The starting design was a 70-residue helical minibinder modelled against XisI from Cyanophyceae. Its first helix lay along a strand of the target, while its second covered a largely hydrophobic surface formed by several strands and a helix.

Target sequence: MPAKDFYHDPVKKCRLIISEDRNNFLLITLGWEDDVQVHGCLVHIEVIGDKIWIHRDGLEDGIANELVKAGIPKTQIVLGFHPPNIRPHTEFAVN

Starting binder sequence: DIDDEQLERLFEGIIEAVAETDNEFPMSVLEALMEALYEMSGRNNPELYERYKRRMREIRRERRRRRRRQ

Predicted starting complex, target first:
């Protein structure tokens, strides 16, 4: 199977899931490593009011930096993967 | 871990989502995701990435024109 492209089924792949109202964005990894199923959320971003919440960030360099580069002010980004008592110690919004 | 076939399918999904939204926030999130996916792919196909960046810019230009008419 790996030698023929028509039957290629990558062991691990990514899926981008966007909610109908465009407020939730999920990057999911899924597939197989040998006999072990891989399934997990790599990134989960949710737009809530005038803030962008990062609920999950499994990227090495962080999705928050990419959001800032795309023009979103740090004051509109909440690092939701941090417990509330940690957030005031960042440059990002607390809620 | 993302090959060019997967990357292109993900980028097409992003473009479709951008074309269907009138809001600035989802657009910026989708742009950030496009960049992150390119990083995850290893940046091995800049022509593919540039093609989709151009499509994104065109959609933004059309949205600005539509807003000025309102």
């Amino acid at each position: 199977m790996p030698a023929k492209d028509f039957y290629h089924d990558p062991v691990k792949k990514c899926r981008l899931i966007i909610s109908e109202d465009r407020n939730n964005f999920l990057l999911i990894t899924l597939g197989w490593e040998d006999d072990v199923q891989v399934h997990g959320c790599l990134v989960h971003i949710e737009v809530i009011g005038d803030k962008i919440w990062i609920h999950r960030d499994g990227l090495e360099d962080g999705i928050a930096n990419e959001l800032v580069k795309a023009g979103i002010p740090k004051t509109q980004i909440v690092l939701g993967f941090h417990p509330p008592n940690i957030r005031p110690h960042t440059e990002f919004a607390v809620n | 871990d993302i090959d060019d076939e997967q990357l292109e399918r993900l980028f097409e999904g992003i473009i479709e989502a951008v074309a269907e939204t009138d809001n600035e926030f989802p657009m910026s999130v989708l742009e950030a995701l496009m960049e992150a996916l390119y990083e995850m792919s290893g940046r091995n196909n800049p022509e593919l990435y540039e093609r989709y960046k151009r499509r994104m810019r065109e959609i933004r230009r059309e949205r600005r024109r539509r807003r000025r008419r309102q």

In the first helix, binder Leu10 and Ile14 rested against target Leu16. In the second, binder Val29, Leu30 and Leu33 gathered around target Phe25, and binder Met40 reached target Leu42 and Leu59. All structures and changes in binding described here were computed from predicted interfaces, and none was measured. Each candidate was compared with its parent, the best design up to that point.

The first candidate, p.Gln6Glu in the binder's first helix, was a better predicted binder and became the parent. Like the glutamine, the glutamate lay against target Lys13 and hydrogen-bonded to the backbone of target Cys14. These unchanged contacts did not explain the gain, although a negative charge may suit a stretch of the target bearing Lys12, Lys13 and Arg15.

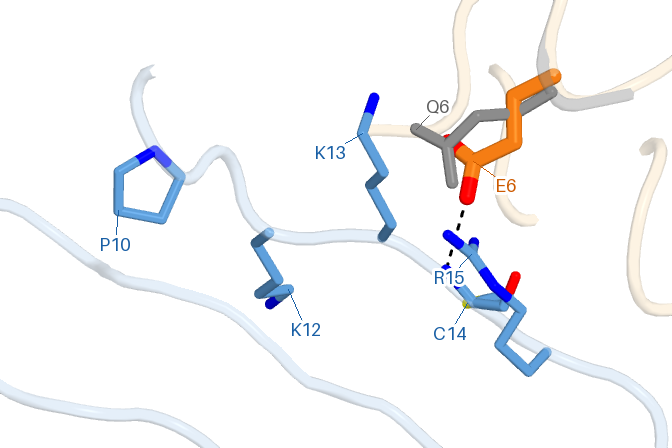
Binder p.Gln6Glu, with the old side chain in gray, the new one in orange and target residues, including Lys13, Cys14 and Arg15, in blue. In every panel, a dashed line is a polar contact in that particular model; only those that persist from model to model count as bonds in the text.

Further along that helix, p.Glu20Lys left the modelled interaction essentially unchanged and was not retained. A salt bridge to target Arg22 gave way to two neighbouring positive charges, so the bridge apparently contributed little.

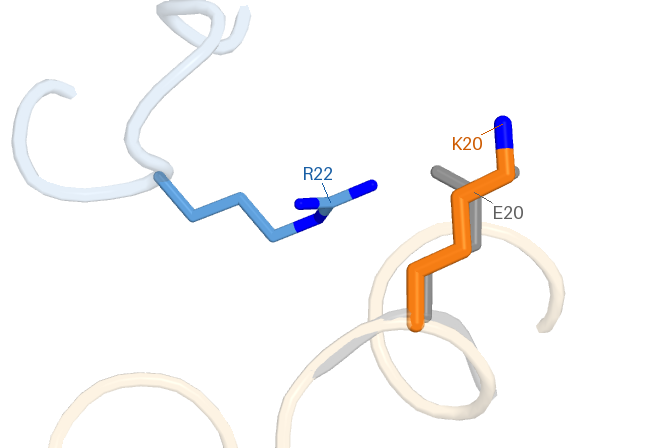
Binder p.Glu20Lys beside target Arg22.

With p.Val29Leu in the second helix, the design became a far poorer predicted binder, and the parent was kept. Valine had nestled among target Phe25, Ile45, Ile52 and Leu67, whereas leucine reached only Phe25 and Ile45. The binder's own Phe25 also lost touch with target Gln76. Both side chains are hydrophobic, which suggests that the pocket selected for shape and accommodated the compact valine more readily.

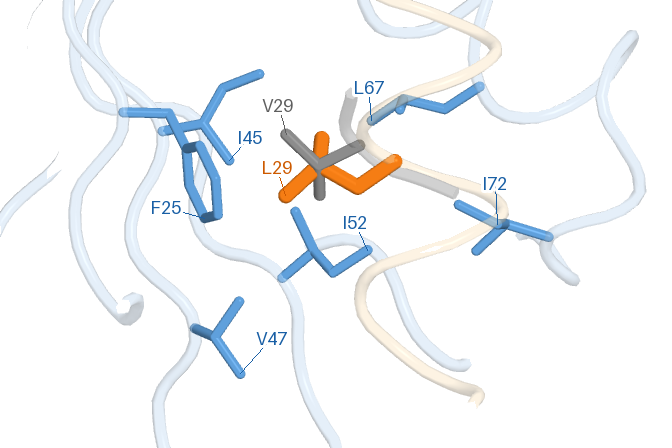
Binder p.Val29Leu among target Phe25, Ile45, Ile52 and Leu67.

The replacement p.Pro26Val, near the start of the second helix, strengthened the modelled interaction and was carried forward. Proline had only grazed target Arg22 and Phe25, but valine settled against both, and binder Met40 gained a contact with target Leu27. Fuller coverage of the target's aromatic ring may have helped, as may the release of proline's constraint on the backbone.

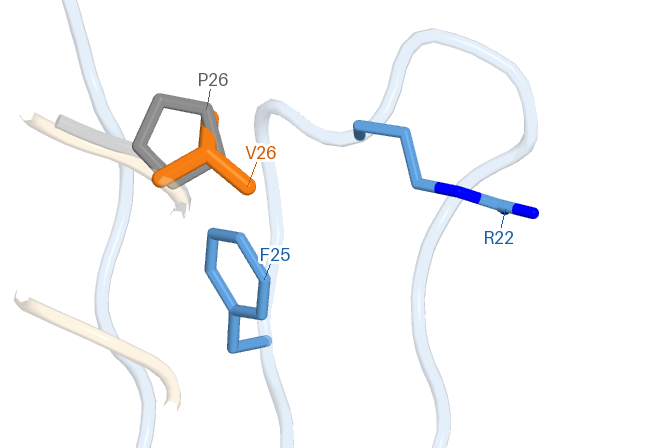
Binder p.Pro26Val with target Arg22 and Phe25.

In the middle of the same helix, p.Ala32Gln gave a poorer predicted binder and was discarded. Glutamine kept alanine's contacts with target Glu66 and Leu67 and added target Ile63. However, binder Val29, Glu31 and Glu35 lost their packing against target Leu67, Ala70 and Glu66, respectively. The larger side chain probably wedged the binder away from the target helix.

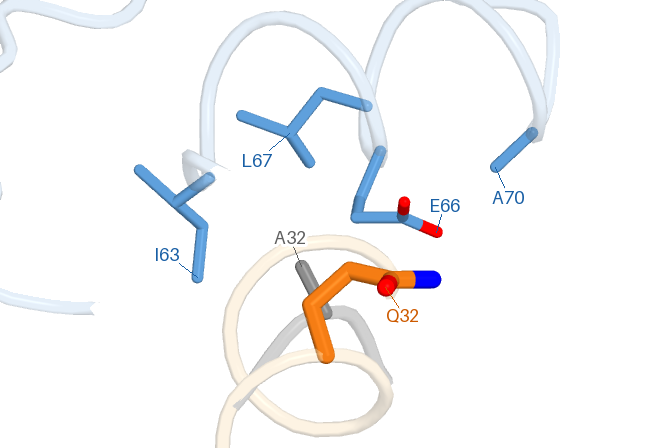
Binder p.Ala32Gln facing target Ile63, Glu66, Leu67 and Ala70.

Predicted binding held level with p.Phe25Leu, early in the binder's second helix, so the parent stood. Leucine preserved the contacts with target Val47, Asp50 and Ile52, and exchanged target Ile72 and Gln76 for Lys51. Although binder Val26, Val29 and Glu31 also lost some packing, the aromatic ring appeared dispensable.

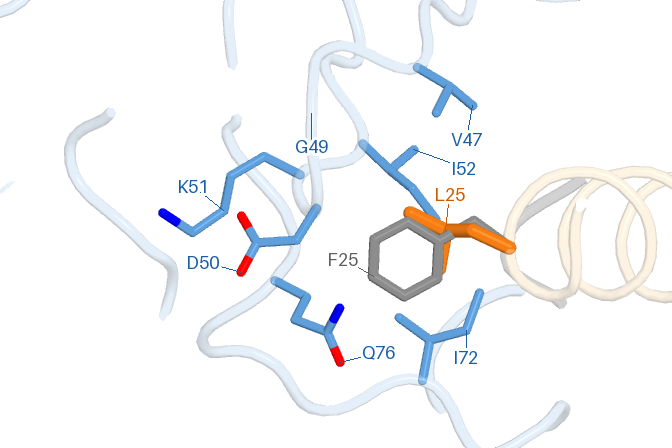
Binder p.Phe25Leu near target Val47, Asp50, Lys51 and Ile52.

At the same position, p.Phe25Lys made the modelled interaction stronger, and this candidate became the parent. Lysine gave up target Val47 and Ile72 but stayed against target Asp50 and Ile52, while forming hydrogen bonds to the Asp50 backbone and to target Gln76. A flexible hydrocarbon stem with a polar tip plausibly suited this border between hydrophobic and polar surface.

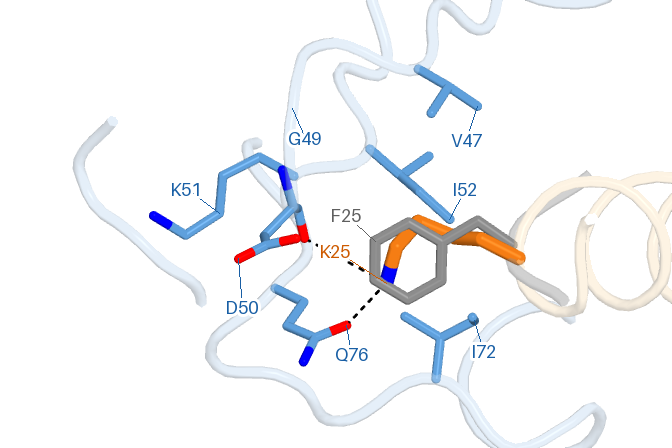
Binder p.Phe25Lys near target Asp50, Ile52 and Gln76.

The charge reversal p.Glu35Arg, in the second helix, produced a comparable predicted binder and was not adopted. Glutamate had lain against the like-charged target Glu66, with which arginine formed a salt bridge. The arginine also approached target Lys69, so one repulsion may simply have replaced another.

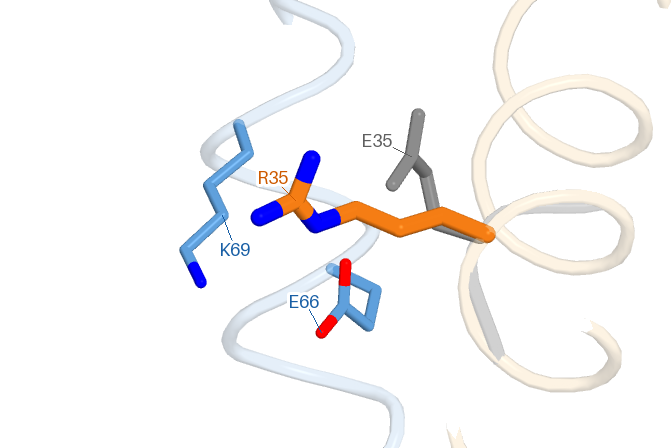
Binder p.Glu35Arg with target Glu66 and Lys69.

Back in the first helix, p.Glu6Leu weakened the modelled interaction greatly, and the glutamate was kept. Leucine lost the contact with target Lys13 and merely brushed target Cys14, having no side-chain group to hydrogen-bond with its backbone. Binder Leu10 also parted from target Arg15. Since glutamine and glutamate had both made that hydrogen bond, it probably helped anchor this end of the helix.

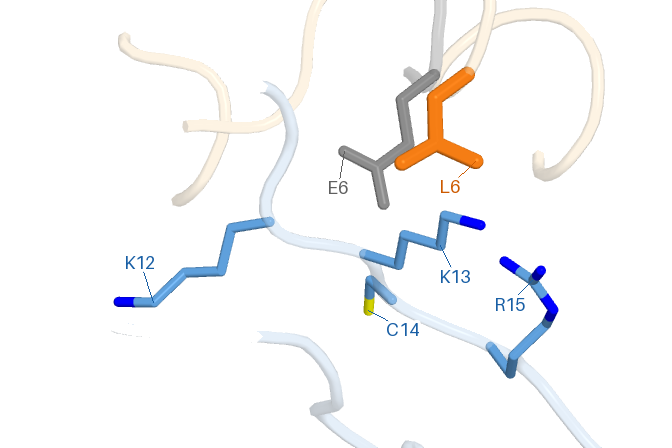
Binder p.Glu6Leu alongside target Lys12, Lys13, Cys14 and Arg15.

The candidate carrying p.Ala17Asp, also in the first helix, was neither a better nor a poorer predicted binder and was set aside. Where alanine had scarcely reached target Ile18, aspartate lay against it and formed a salt bridge with target Arg22. Elsewhere, binder Leu33 gained target Leu16 while binder Leu10 lost target Arg15. The cost of stripping water from the aspartate may have offset its new contacts.

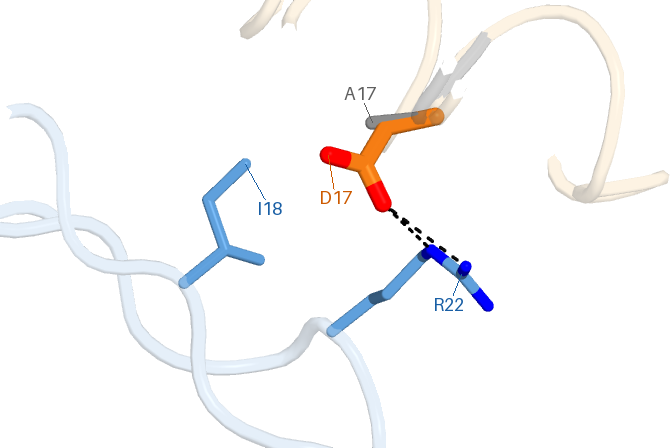
Binder p.Ala17Asp with target Ile18 and Arg22.

Combining p.Glu20Leu in the first helix with p.Leu37Val in the second made no appreciable difference to predicted binding, and neither was kept. Binder Leu20 replaced the salt bridge to target Arg22 with simple packing, and binder Val37 still reached target Leu27. Binder Glu6 gained packing against target Cys14 and a salt bridge to target Arg15. The replacements could have been individually neutral or could have cancelled out.

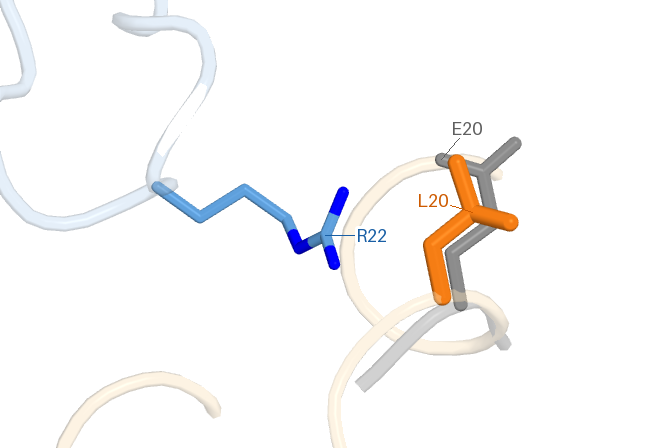
Binder p.Glu20Leu next to target Arg22.

After p.Ser28Gly in the second helix, the modelled interaction was about as strong as before, and serine stayed. It had hydrogen-bonded to the backbone of target Ala70 and rested against that residue and target Ile72. Glycine made only glancing contacts there, while binder Lys25 gained packing against target Gln76. The serine's hydrogen bond therefore seemed inessential.

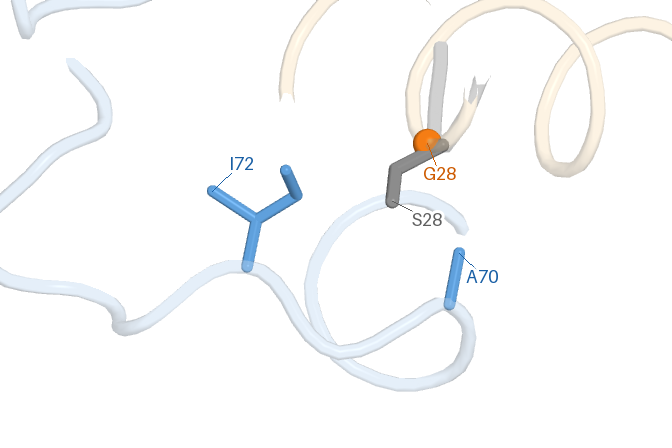
Binder p.Ser28Gly opposite target Ala70 and Ile72.

Introducing p.Lys25Glu yielded a poorer predicted binder, which was dropped. Glutamate still touched target Asp50 and Ile52 and hydrogen-bonded to target Gln76, but the bond to the Asp50 backbone disappeared. Binder Ser28 also lost its hydrogen bond to target Ala70, and binder Met40 its contact with target Leu27. A likely contributor was the negative charge now placed beside the target's aspartate.

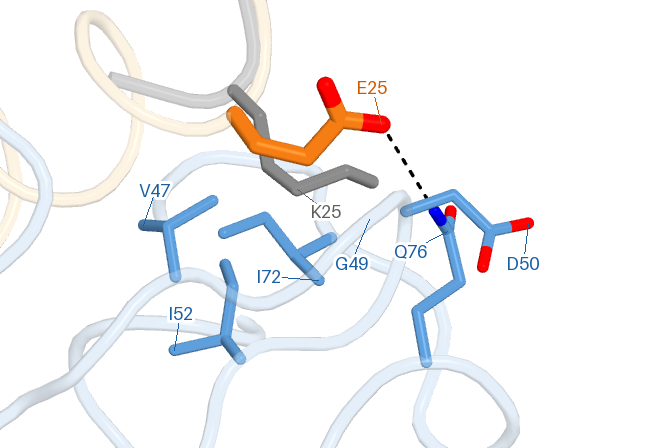
Binder p.Lys25Glu with target Asp50, Ile52 and Gln76.

Together, p.Gly13Gln in the first helix and p.Lys53Met in the third strengthened the modelled interaction, and both passed into the parent. Glycine had made no stable contact, whereas glutamine lay against target Leu16 and hydrogen-bonded to its backbone. Binder Glu6 gained a salt bridge to target Arg15 as binder Leu10 lost contact with that arginine. Binder position 53 had no lasting contact with the target before or after. The glutamine offered the more visible explanation, but either replacement could have affected the binder's fold, and neither was tested alone.

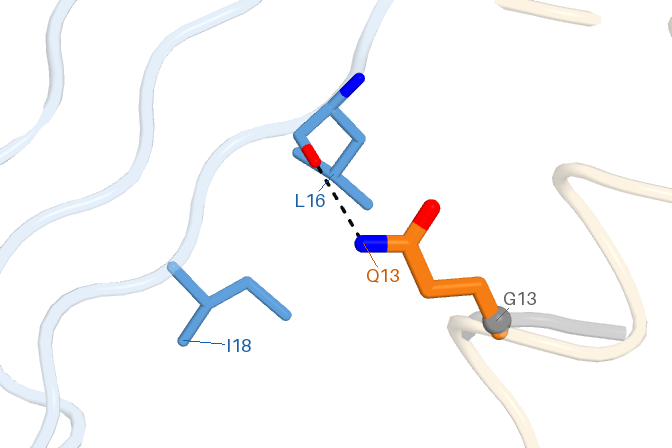
Binder p.Gly13Gln beside target Leu16 and Ile18.

Repeated on this parent, p.Glu20Lys gave an equivalent predicted binder and was not taken up. The salt bridge to target Arg22 again became a like-charge pairing, supporting the inference that this loop residue was tolerant of the charge facing it.

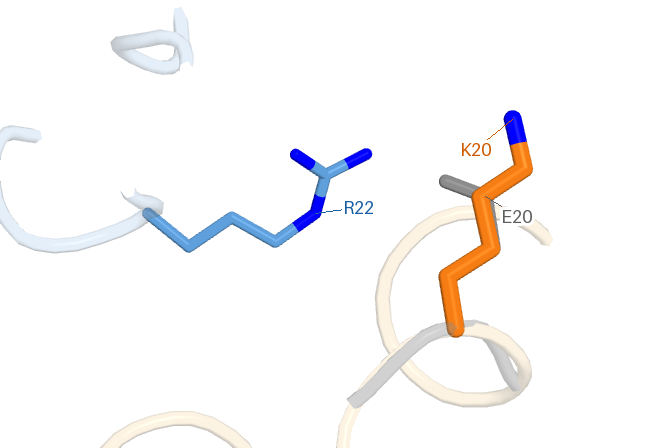
Binder p.Glu20Lys and the neighbouring target Arg22.

Pairing p.Glu20Lys with p.Glu39Lys, late in the second helix, left the modelled interaction much the same and the parent in place. Binder Lys20 lay against target Arg22 despite their shared charge. Binder position 39 exchanged an unfavourable proximity to target Asp61 for a salt bridge with target Glu66. That benefit may have been offset by the nearby target Lys69 and by loss of the bridge between binder Glu6 and target Arg15.

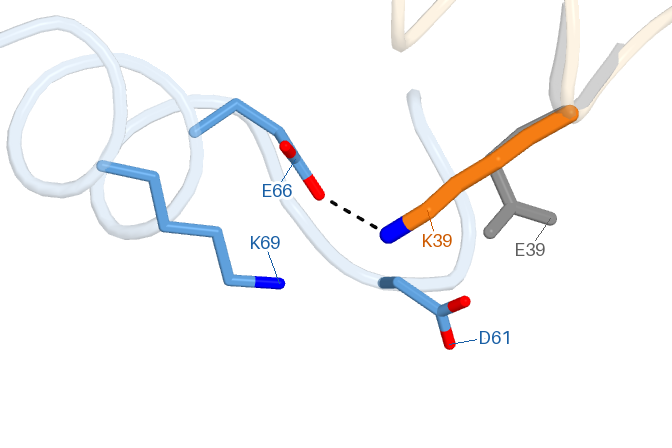
Binder p.Glu39Lys among target Asp61, Glu66 and Lys69.

When p.Glu35Arg was applied to the current parent, predicted binding hardly moved, and the glutamate was retained. This time arginine left target Glu66 to lie against target Lys69, and binder Glu6 and Arg9 both lost their charge interactions with target Arg15. Relieving the repulsion at target Glu66 again brought no evident benefit.

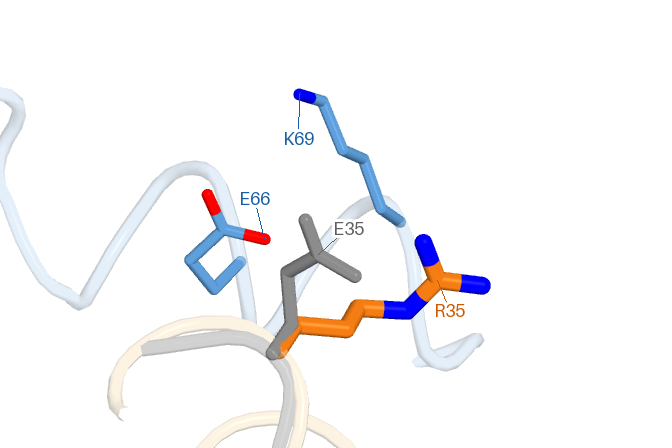
Binder p.Glu35Arg near target Glu66 and Lys69.

A candidate with both p.Asp1Pro, at the binder's N-terminus, and p.Glu35Arg matched the parent as a predicted binder and did not replace it. Aspartate had only skimmed target Lys12, and proline made no persistent contact, while arginine again traded target Glu66 for Lys69. Both positions appeared peripheral to the interaction.

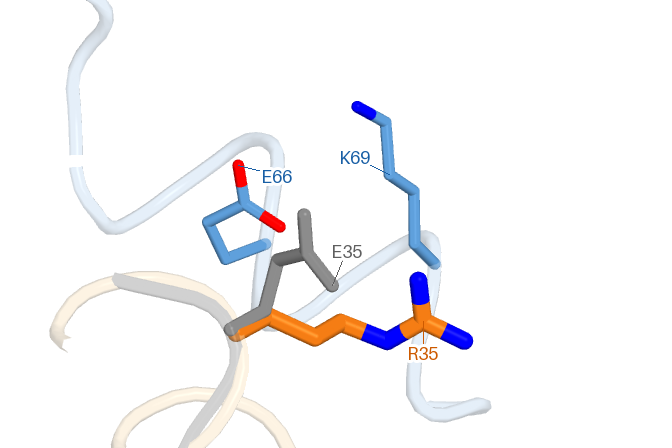
Binder p.Glu35Arg shown with target Glu66 and Lys69.

With p.Arg9Lys in the first helix and p.Lys25Met in the second, the modelled interaction was neither stronger nor weaker, and the parent remained. Binder Arg9 had sat close to the like-charged target Arg15, whereas Lys9 had no stable partner. Methionine lost the hydrogen bonds of binder Lys25, kept target Asp50 and Ile52, and added target Val47 and Ile72. Hydrophobic packing may thus have substituted for polar bonding, although compensation from position 9 could not be excluded.

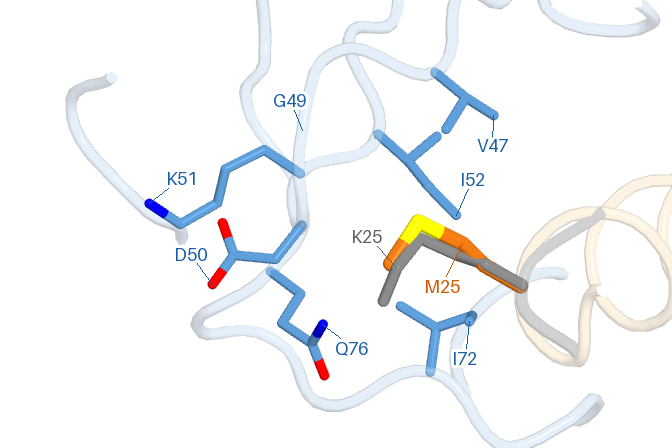
Binder p.Lys25Met among target Val47, Asp50, Ile52 and Ile72.

The best design overall carried p.Gln6Glu, p.Gly13Gln, p.Phe25Lys, p.Pro26Val and p.Lys53Met. It was a far better predicted binder than the starting design, and its interface was modelled with confidence.

Final binder sequence: DIDDEELERLFEQIIEAVAETDNEKVMSVLEALMEALYEMSGRNNPELYERYMRRMREIRRERRRRRRRQ

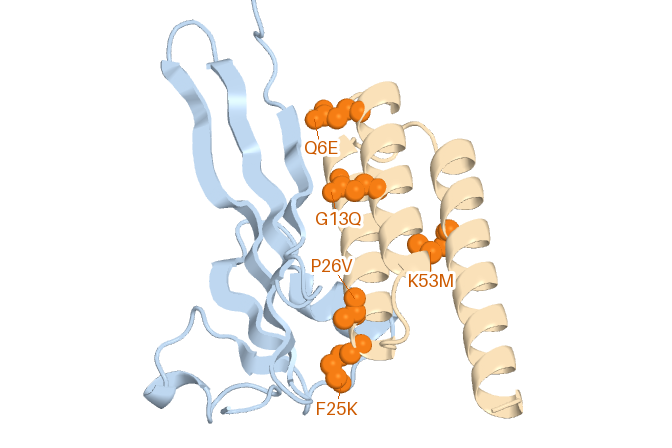
The whole final complex, with the target in pale blue, the binder in pale orange and the side chains that differ from the start as orange spheres.

Taken together, the predictions favoured a closely fitted hydrophobic centre flanked by polar anchors. At the centre, they preferred valine at binder positions 26 and 29, against target Phe25, and a small alanine at 32, against the target helix. Along the first helix, they favoured side chains that hydrogen-bond to the target's backbone: glutamate at 6 and probably glutamine at 13, which was assessed only alongside binder Met53. Binder position 25 did best with a long, flexible side chain, lysine or possibly methionine. Charge changes at binder positions 17, 20, 35 and 39 offered no clear gain, even when they created salt bridges. The features to avoid, by these predictions, were extra bulk at binder positions 29 and 32, a hydrophobic residue such as leucine at 6, and a negative charge at 25, beside target Asp50.